Target, a DM2 domain-containing protein from Marchantiales: MVLPAVKAAAAAAAKAAKKAAPKVPKAPGAVGSHGLTKAFTVSPALKKFVGTAEISRTETMKKLWAYIKDKNLQDPMAKREIVCDETLKQLFPEKERINFLEIPRLLSAHFPKKGQS

Starting nanobody: QVQLVESGGGLVQAGGSLRLSCAASRSISKIQVMGWYRQAPGKQRELVADISDDGSTKYADSVKGRFTIARDNAKNTAYLQMNSLKPEDTAVYYCNAMVEYPYIYGLWGQGTQVTVSS

Predicted structure:
């Protein structure tokens, strides 16, 4: 019985899309987040950062935030902003500062696009 | 699963006051920053005010001295007191929380309309 489960998943995704929330990443475990937990072969720069050739977006976010906290890279006067050090600049070229809401979009450059190898 | 519930918007005459509330569901582990953005028709969304878990605050220049943000960490709730309202404050106000579960991401409320008439 695939149709009822597919309709329920589509309805949940539509409800999430109907919120006036801007372009934010979905919460872990939310409908439509299964691609966030699947491991992919990543760019050389991300491989160097996370220490493995294959990793999911969710695990990458965990490692990135562990790094940001360990190096105290959040701006204490504006905790939504991260001041990029040399290591983060290798992931996010030409970025001196980033807002945490940009991170999922910026990381997508390090993951395969559909139909590419 | 974390959700934000907003309340307190509405219609008010210029010079009046409103108080917005934003409560996160009790299933979260930590919220680093809570605050409000606003978006008027045809304009970009802008940060209005936020407050960190250590109590530090940030305000847009256009609202300094008129708006006060506070939070109750035990209730995972933020409040925005909006005084001396102007027609220019008319917008949809969106609560935003910088949450951890299991990594840091942004969570948004549904938005509440604030309308200030002359």

The site combines positively charged target residues (K62, K69, K79, R80) with a hydrophobic patch on helices (M61, W65, F100, L101). Numbering is sequential along each chain, not an antibody scheme. All structures and binding outcomes here are computed, with no experiment behind them.

## Design 1

Binder S52 touches target K79, and binder Y105 rests on target A27 and P28. Do S to D at position 52 and Y to N at position 105 leave binding unchanged?

Prediction: No, binding goes down. The model cannot place this design reliably, so contacts offer no explanation.

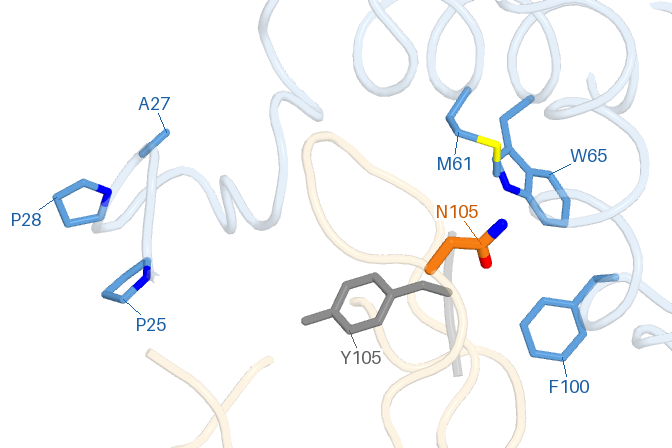
Y to N at position 105 near target A27 and P28, with the old side chain gray, the new orange and target residues blue. In every panel, a dashed line is a polar contact in that particular model; some don't hold up in repeat predictions, and the text doesn't count them.

## Design 2

Binder M98 nestles among target W65, K79, R80 and F100, while binder E100 pairs with target K69. Would M to I at position 98 and E to D at position 100 outcompete the starting design?

Prediction: No, it would plausibly lose badly. No dependable pose emerges; branching at 98 or shorter reach at 100 might spoil the fit.

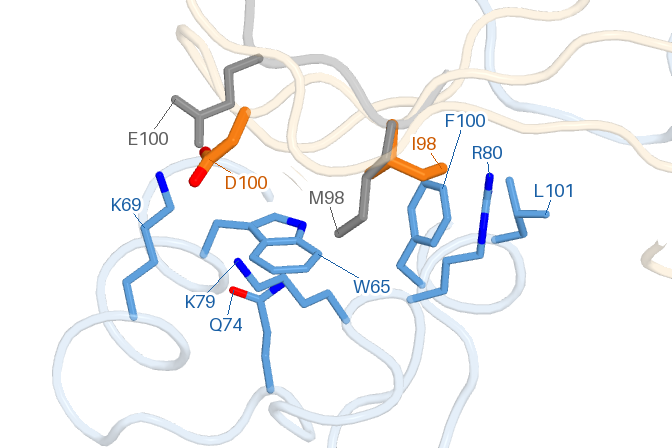
The substitutions at 98 and 100, overlaid on the earlier pose near target W65, K69 and R80.

## Design 3

Binder D54 forms a salt bridge with target K79, and binder I104 contacts target W65 and F100. Do D to E at position 54 and I to V at position 104 make the nanobody stickier?

Prediction: Yes, stickier, making this the best design so far. Those contacts survive, and target W65 gains a backbone hydrogen bond with binder V104 and contact with binder Y103. The smaller valine may help CDR3 settle, though either substitution could be responsible.

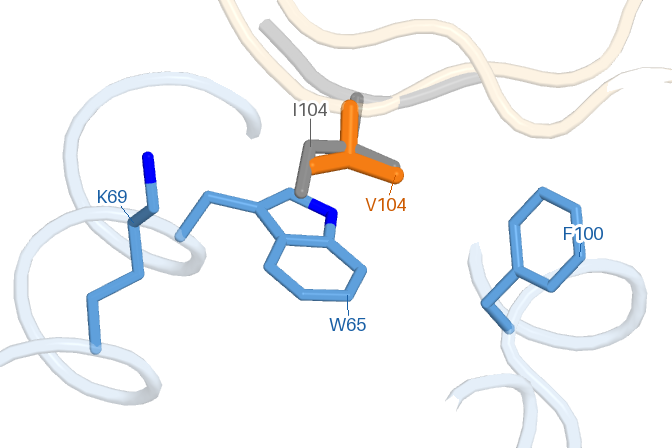
I to V at position 104 beside target W65 and F100.

## Design 4

Binder N96 hydrogen-bonds to target R80, and binder Y105 meets target A27 and P28. Is binding unchanged by N to S at position 96 and Y to F at position 105?

Prediction: No, it falls sharply. The nanobody docks differently, its S96 against target L101 and its F105 grazing target A10 and F100. Losing the hydrogen bond may contribute.

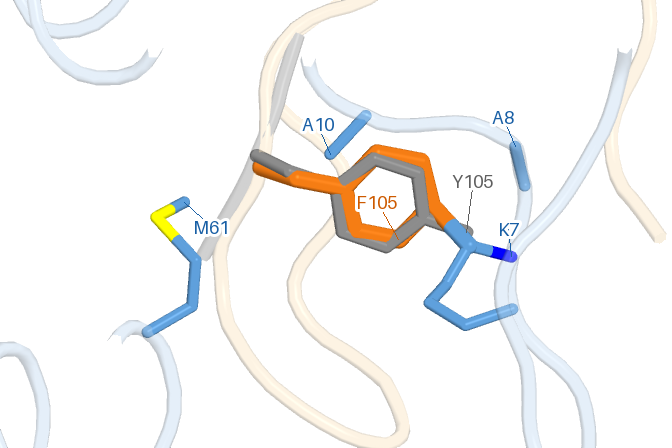
Y to F at position 105 near target A10, with the old binder overlaid on the new pose.

## Design 5

Binder G35 grazes target R80, and binder Y105 lies against target A27 and P28. Would G to E at position 35 and Y to M at position 105 outcompete the best design so far?

Prediction: No, plausibly it would lose. Binder E35 gains a salt bridge to target R80, but binder M105 only skims target F100. Binder Y103 and W108 also leave target W65 and L101, respectively, perhaps outweighing the new bridge.

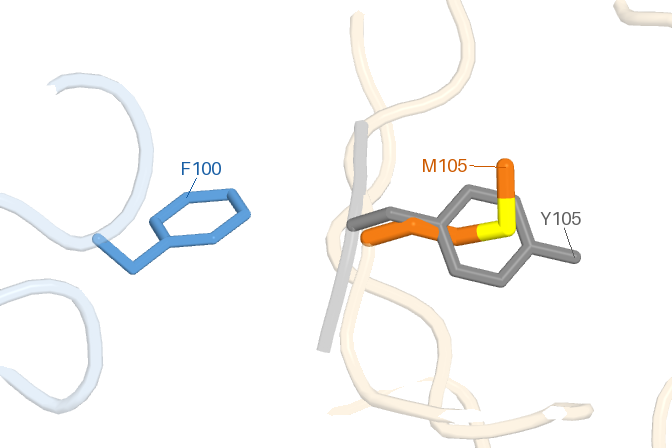
Y to M at position 105 near target F100, overlaid in the new pose.

## Design 6

Binder Y101 has no lasting contact, and binder P102 touches target K62. Do Y to L at position 101 and P to Q at position 102 make the nanobody stickier?

Prediction: Yes, stickier, and both carry forward. Binder Q102 adds a hydrogen bond to target K62, which proline's side chain cannot make and which may explain the gain. Binder L101 finds no steady partner, and binder Y105 leaves target A27 and P28.

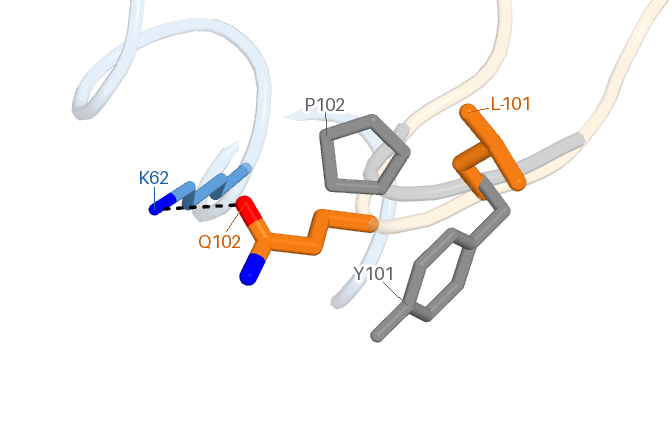
The substitutions at 101 and 102 with target K62, overlaid in the new pose.

## Design 7

Binder G35 skims target R80, while binder Y103 covers target M61, K62 and W65. Do G to D at position 35 and Y to E at position 103 leave binding unchanged?

Prediction: No, it drops steeply. The pose is uncertain, but a charged carboxylate probably replaces an aromatic ring poorly on this largely nonpolar surface.

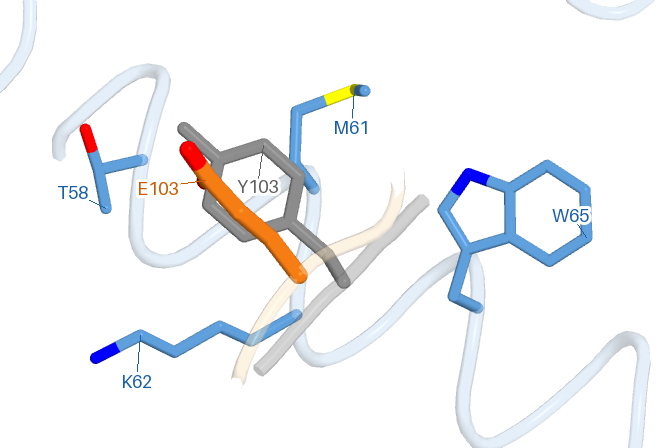
Y to E at position 103, overlaid on the earlier pose near target M61, K62 and W65.

## Design 8

Binder N96 hydrogen-bonds to target R80, and binder G106 brushes target F100 and L101. Would N to S at position 96 and G to A at position 106 outcompete the best design so far?

Prediction: Plausibly not; they look evenly matched, and neither substitution is kept. Binder S96 nearly loses target R80, while binder A106 settles against target F100. The loss and gain may cancel.

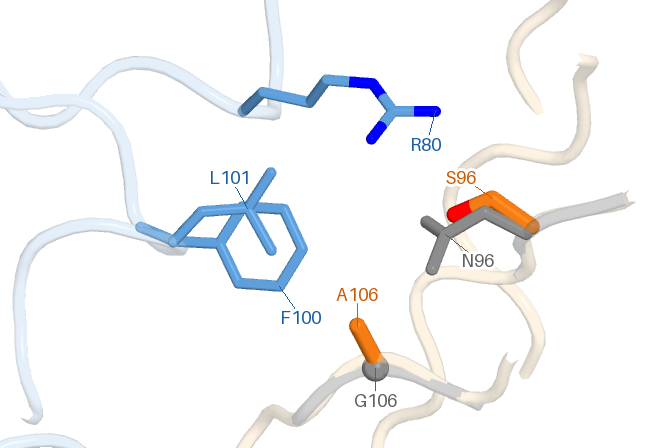
The substitutions at 96 and 106 near target R80 and F100, overlaid in the new pose.

## Design 9

Binder Q102 hydrogen-bonds to target K62, and binder V104 sits against target W65 and F100. Do Q to P at position 102 and V to I at position 104 make the nanobody stickier?

Prediction: No, far less sticky. Binder P102 touches target P28 and K62 without the hydrogen bond, a plausible cost. Binder I104 keeps both aromatic partners and adds a backbone hydrogen bond, so contacts only partly explain the drop.

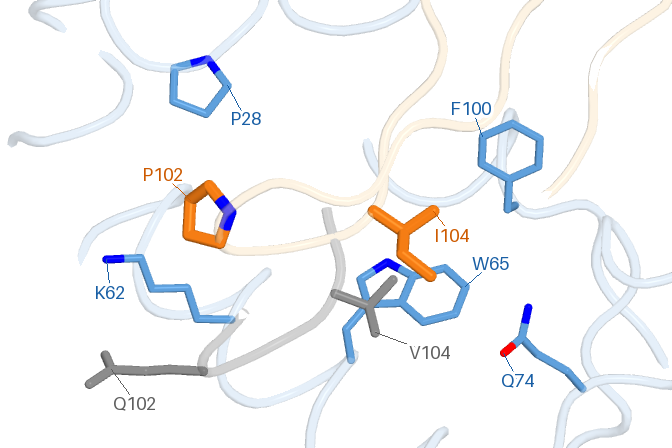
The substitutions at 102 and 104 near target K62, W65 and F100.

## Design 10

Binder Y105 and G106 both graze target F100, and the glycine also brushes target L101. Is binding unchanged by Y to F at position 105 and G to A at position 106?

Prediction: No, it goes up, and both carry forward. Binder F105 remains peripheral, while binder A106 presses against target F100. Its added methyl group is the likelier contributor, though it is not tested alone.

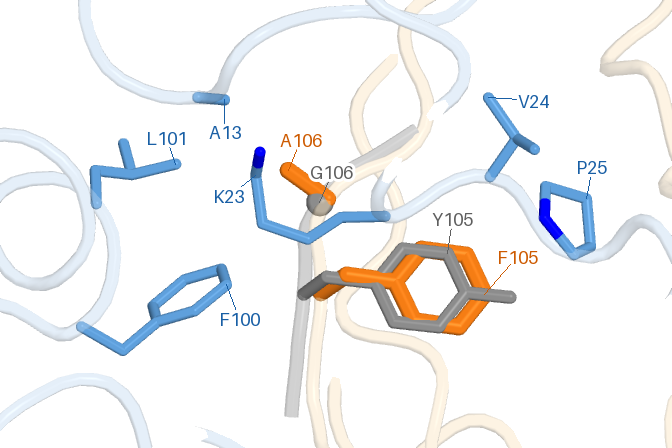
The substitutions at 105 and 106 near target F100 and L101, overlaid in the new pose.

## Design 11

Binder Q32 hydrogen-bonds to target Q74, and binder V104 contacts target W65 and F100. Would Q to L at position 32 and V to I at position 104 outcompete the best design so far?

Prediction: No, plausibly it would lose. Binder I104 retains both partners, while binder L32 meets target W65. That nonpolar contact may not repay the lost hydrogen bond.

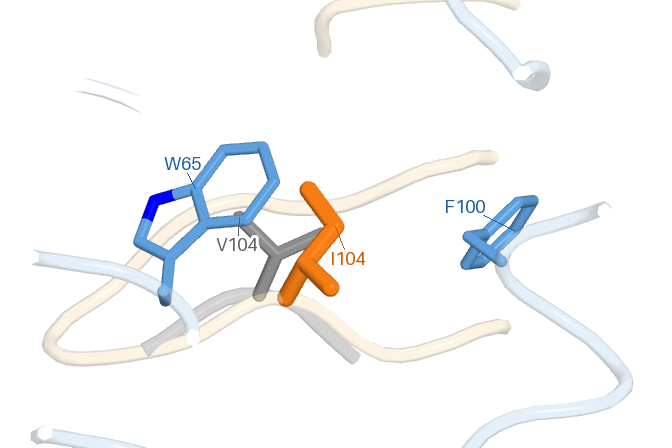
V to I at position 104 beside target W65 and F100.

## Design 12

Binder Q32 bonds to target Q74, and binder D53 pairs with target K79. Do Q to I at position 32 and D to S at position 53 make the nanobody stickier?

Prediction: No, less sticky. Binder I32 leans on target K79, and binder S53 has no steady partner. Giving up both polar interactions is the likely cost.

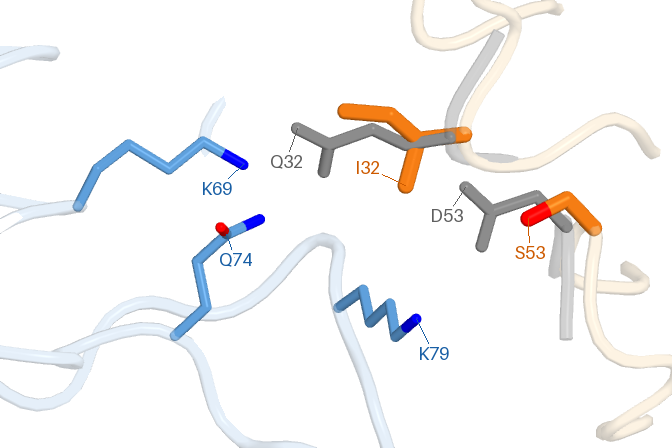
The substitutions at 32 and 53 near target Q74 and K79.

## Design 13

Binder Q32 bonds to target Q74, and binder A106 rests on target F100. Do Q to A at position 32 and A to G at position 106 leave binding unchanged?

Prediction: No, binding goes down. Binder A32 and G106 merely brush target K79 and F100, respectively, and seem too small to sustain the earlier interactions.

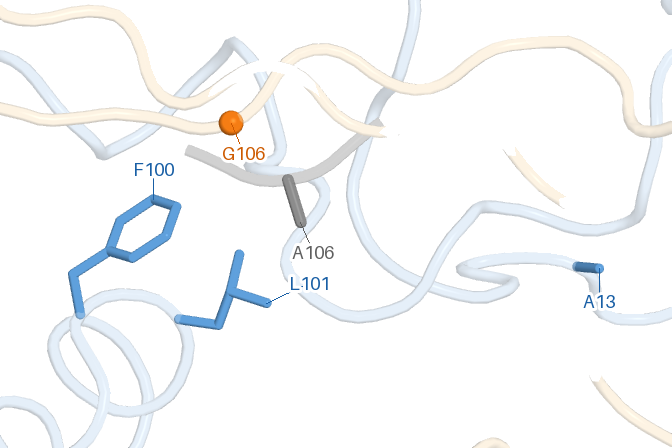
A to G at position 106 near target F100 and L101.

## Design 14

Binder Y103 covers target M61, K62 and W65, and binder V104 meets target W65 and F100. Would Y to W at position 103 and V to N at position 104 outcompete the best design so far?

Prediction: No, it would plausibly lose by a wide margin. Binder W103 keeps the same partners, but binder N104 loses target F100. A polar amide probably suits this aromatic patch poorly, though tryptophan's bulk could also matter.

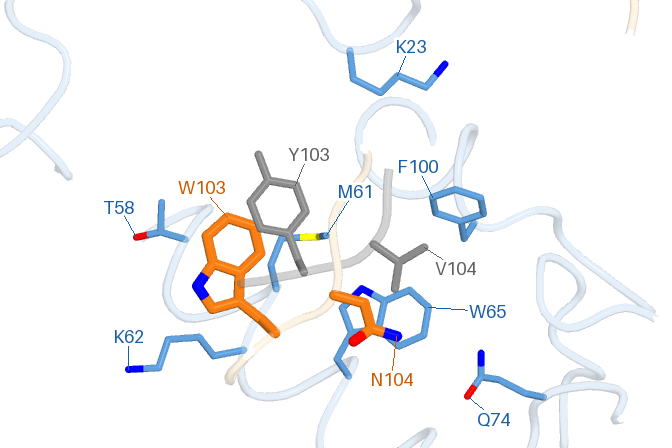
The substitutions at 103 and 104 near target M61, W65 and F100.

## Design 15

Binder Q102 hydrogen-bonds to target K62, and binder F105 skims target F100. Do Q to G at position 102 and F to V at position 105 make the nanobody stickier?

Prediction: No, less sticky. Binder V105 stays peripheral, while binder G102 hardly reaches target K62. The missing hydrogen bond or a floppier loop may be responsible.

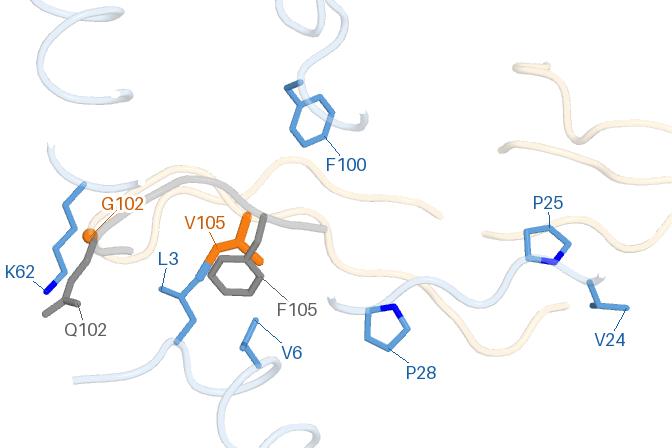
The substitutions at 102 and 105 near target K62 and F100.

## Design 16

Binder Q32 and Q102 hydrogen-bond to target Q74 and K62, respectively. Is binding unchanged by Q to I at position 32 and Q to E at position 102?

Prediction: No, it goes down. Binder E102 gains a salt bridge to target K62, but binder I32 trades target Q74 for contact with target K79. Every design replacing binder Q32 fares worse, suggesting its amide matters.

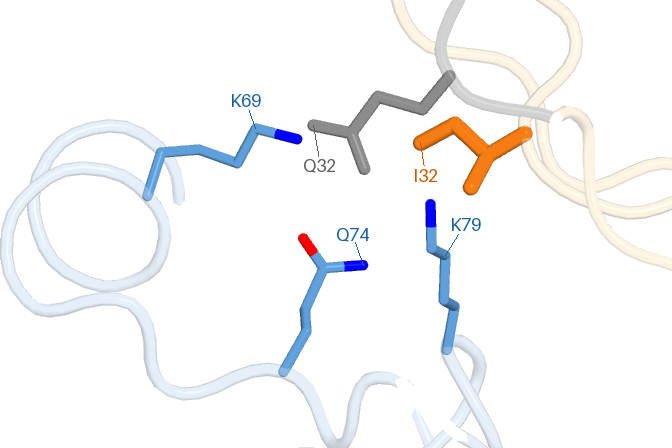
Q to I at position 32 near target Q74 and K79.

## Design 17

Binder D53 and E54 both form salt bridges with target K79. Would D to Y at position 53 and E to Y at position 54 outcompete the best design so far?

Prediction: No, it would plausibly lose heavily. Neither tyrosine holds a steady contact, suggesting that this lysine favors negatively charged partners over aromatic bulk.

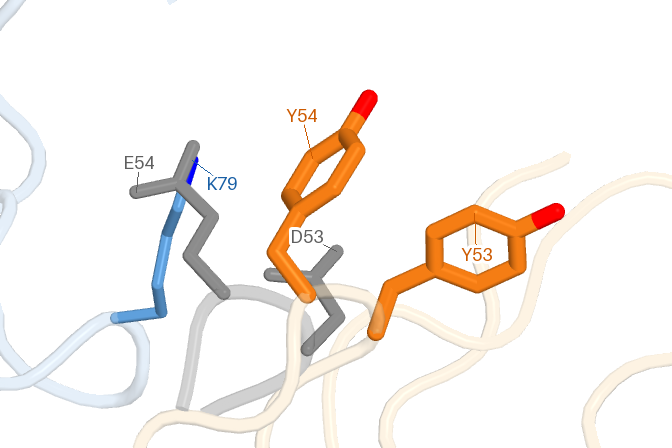
The tyrosine substitutions at 53 and 54 with target K79.

## Design 18

Binder V33 touches target R80, and binder E54 pairs with target K79. Do V to L at position 33 and E to S at position 54 make the nanobody stickier?

Prediction: No, less sticky. Binder L33 reaches both target residues, but binder S54 loses the salt bridge. Target R80 also loses its hydrogen bond with binder N96 and lies near the like-charged binder K58. Each could contribute.

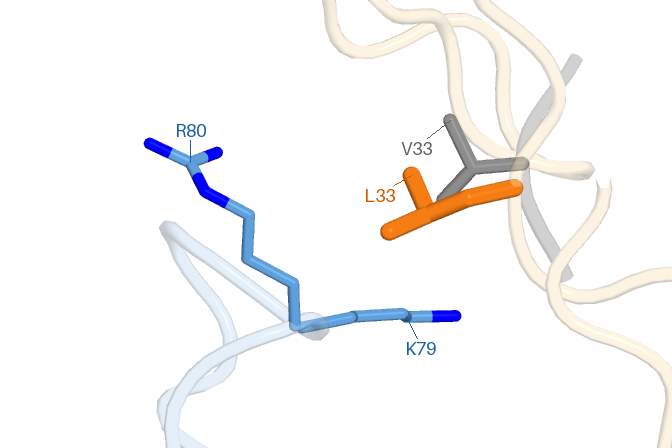
V to L at position 33 beside target K79 and R80.

## What does this target want?

The overall best is design 10, with a confidently modelled interface and far better predicted binding than the start. It carries binder E54, L101, Q102, V104, F105 and A106.

Final sequence: QVQLVESGGGLVQAGGSLRLSCAASRSISKIQVMGWYRQAPGKQRELVADISDEGSTKYADSVKGRFTIARDNAKNTAYLQMNSLKPEDTAVYYCNAMVELQYVFALWGQGTQVTVSS

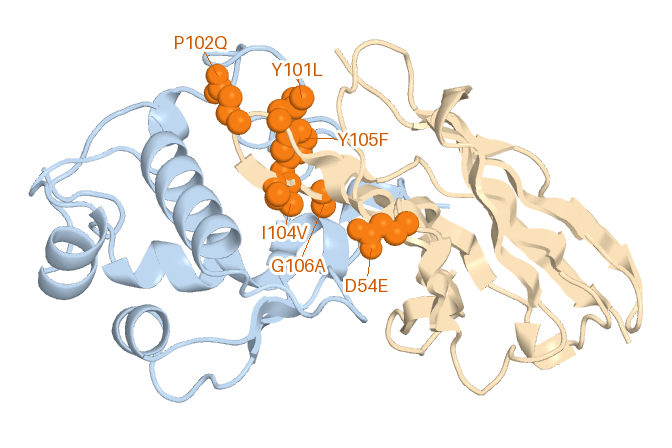
The final complex, with the target pale blue, the binder pale orange and substituted side chains as orange spheres.

Because substitutions come in pairs, individual preferences are inferred. On the hydrophobic patch, the predictions favor a binder with methionine at 98, tyrosine at 103, and compact nonpolar side chains at 104 and 106, namely valine and alanine.

Around it, they favor acids at binder 53 and 54 for target K79, and glutamines at binder 32 and 102 for target Q74 and K62. The best design also retains binder D50 and N96 against target R80, and binder E100 against target K69.

The predictions discourage charge at binder 103, a polar or larger side chain at binder 104, and gaining a salt bridge at the expense of existing packing or hydrogen bonds.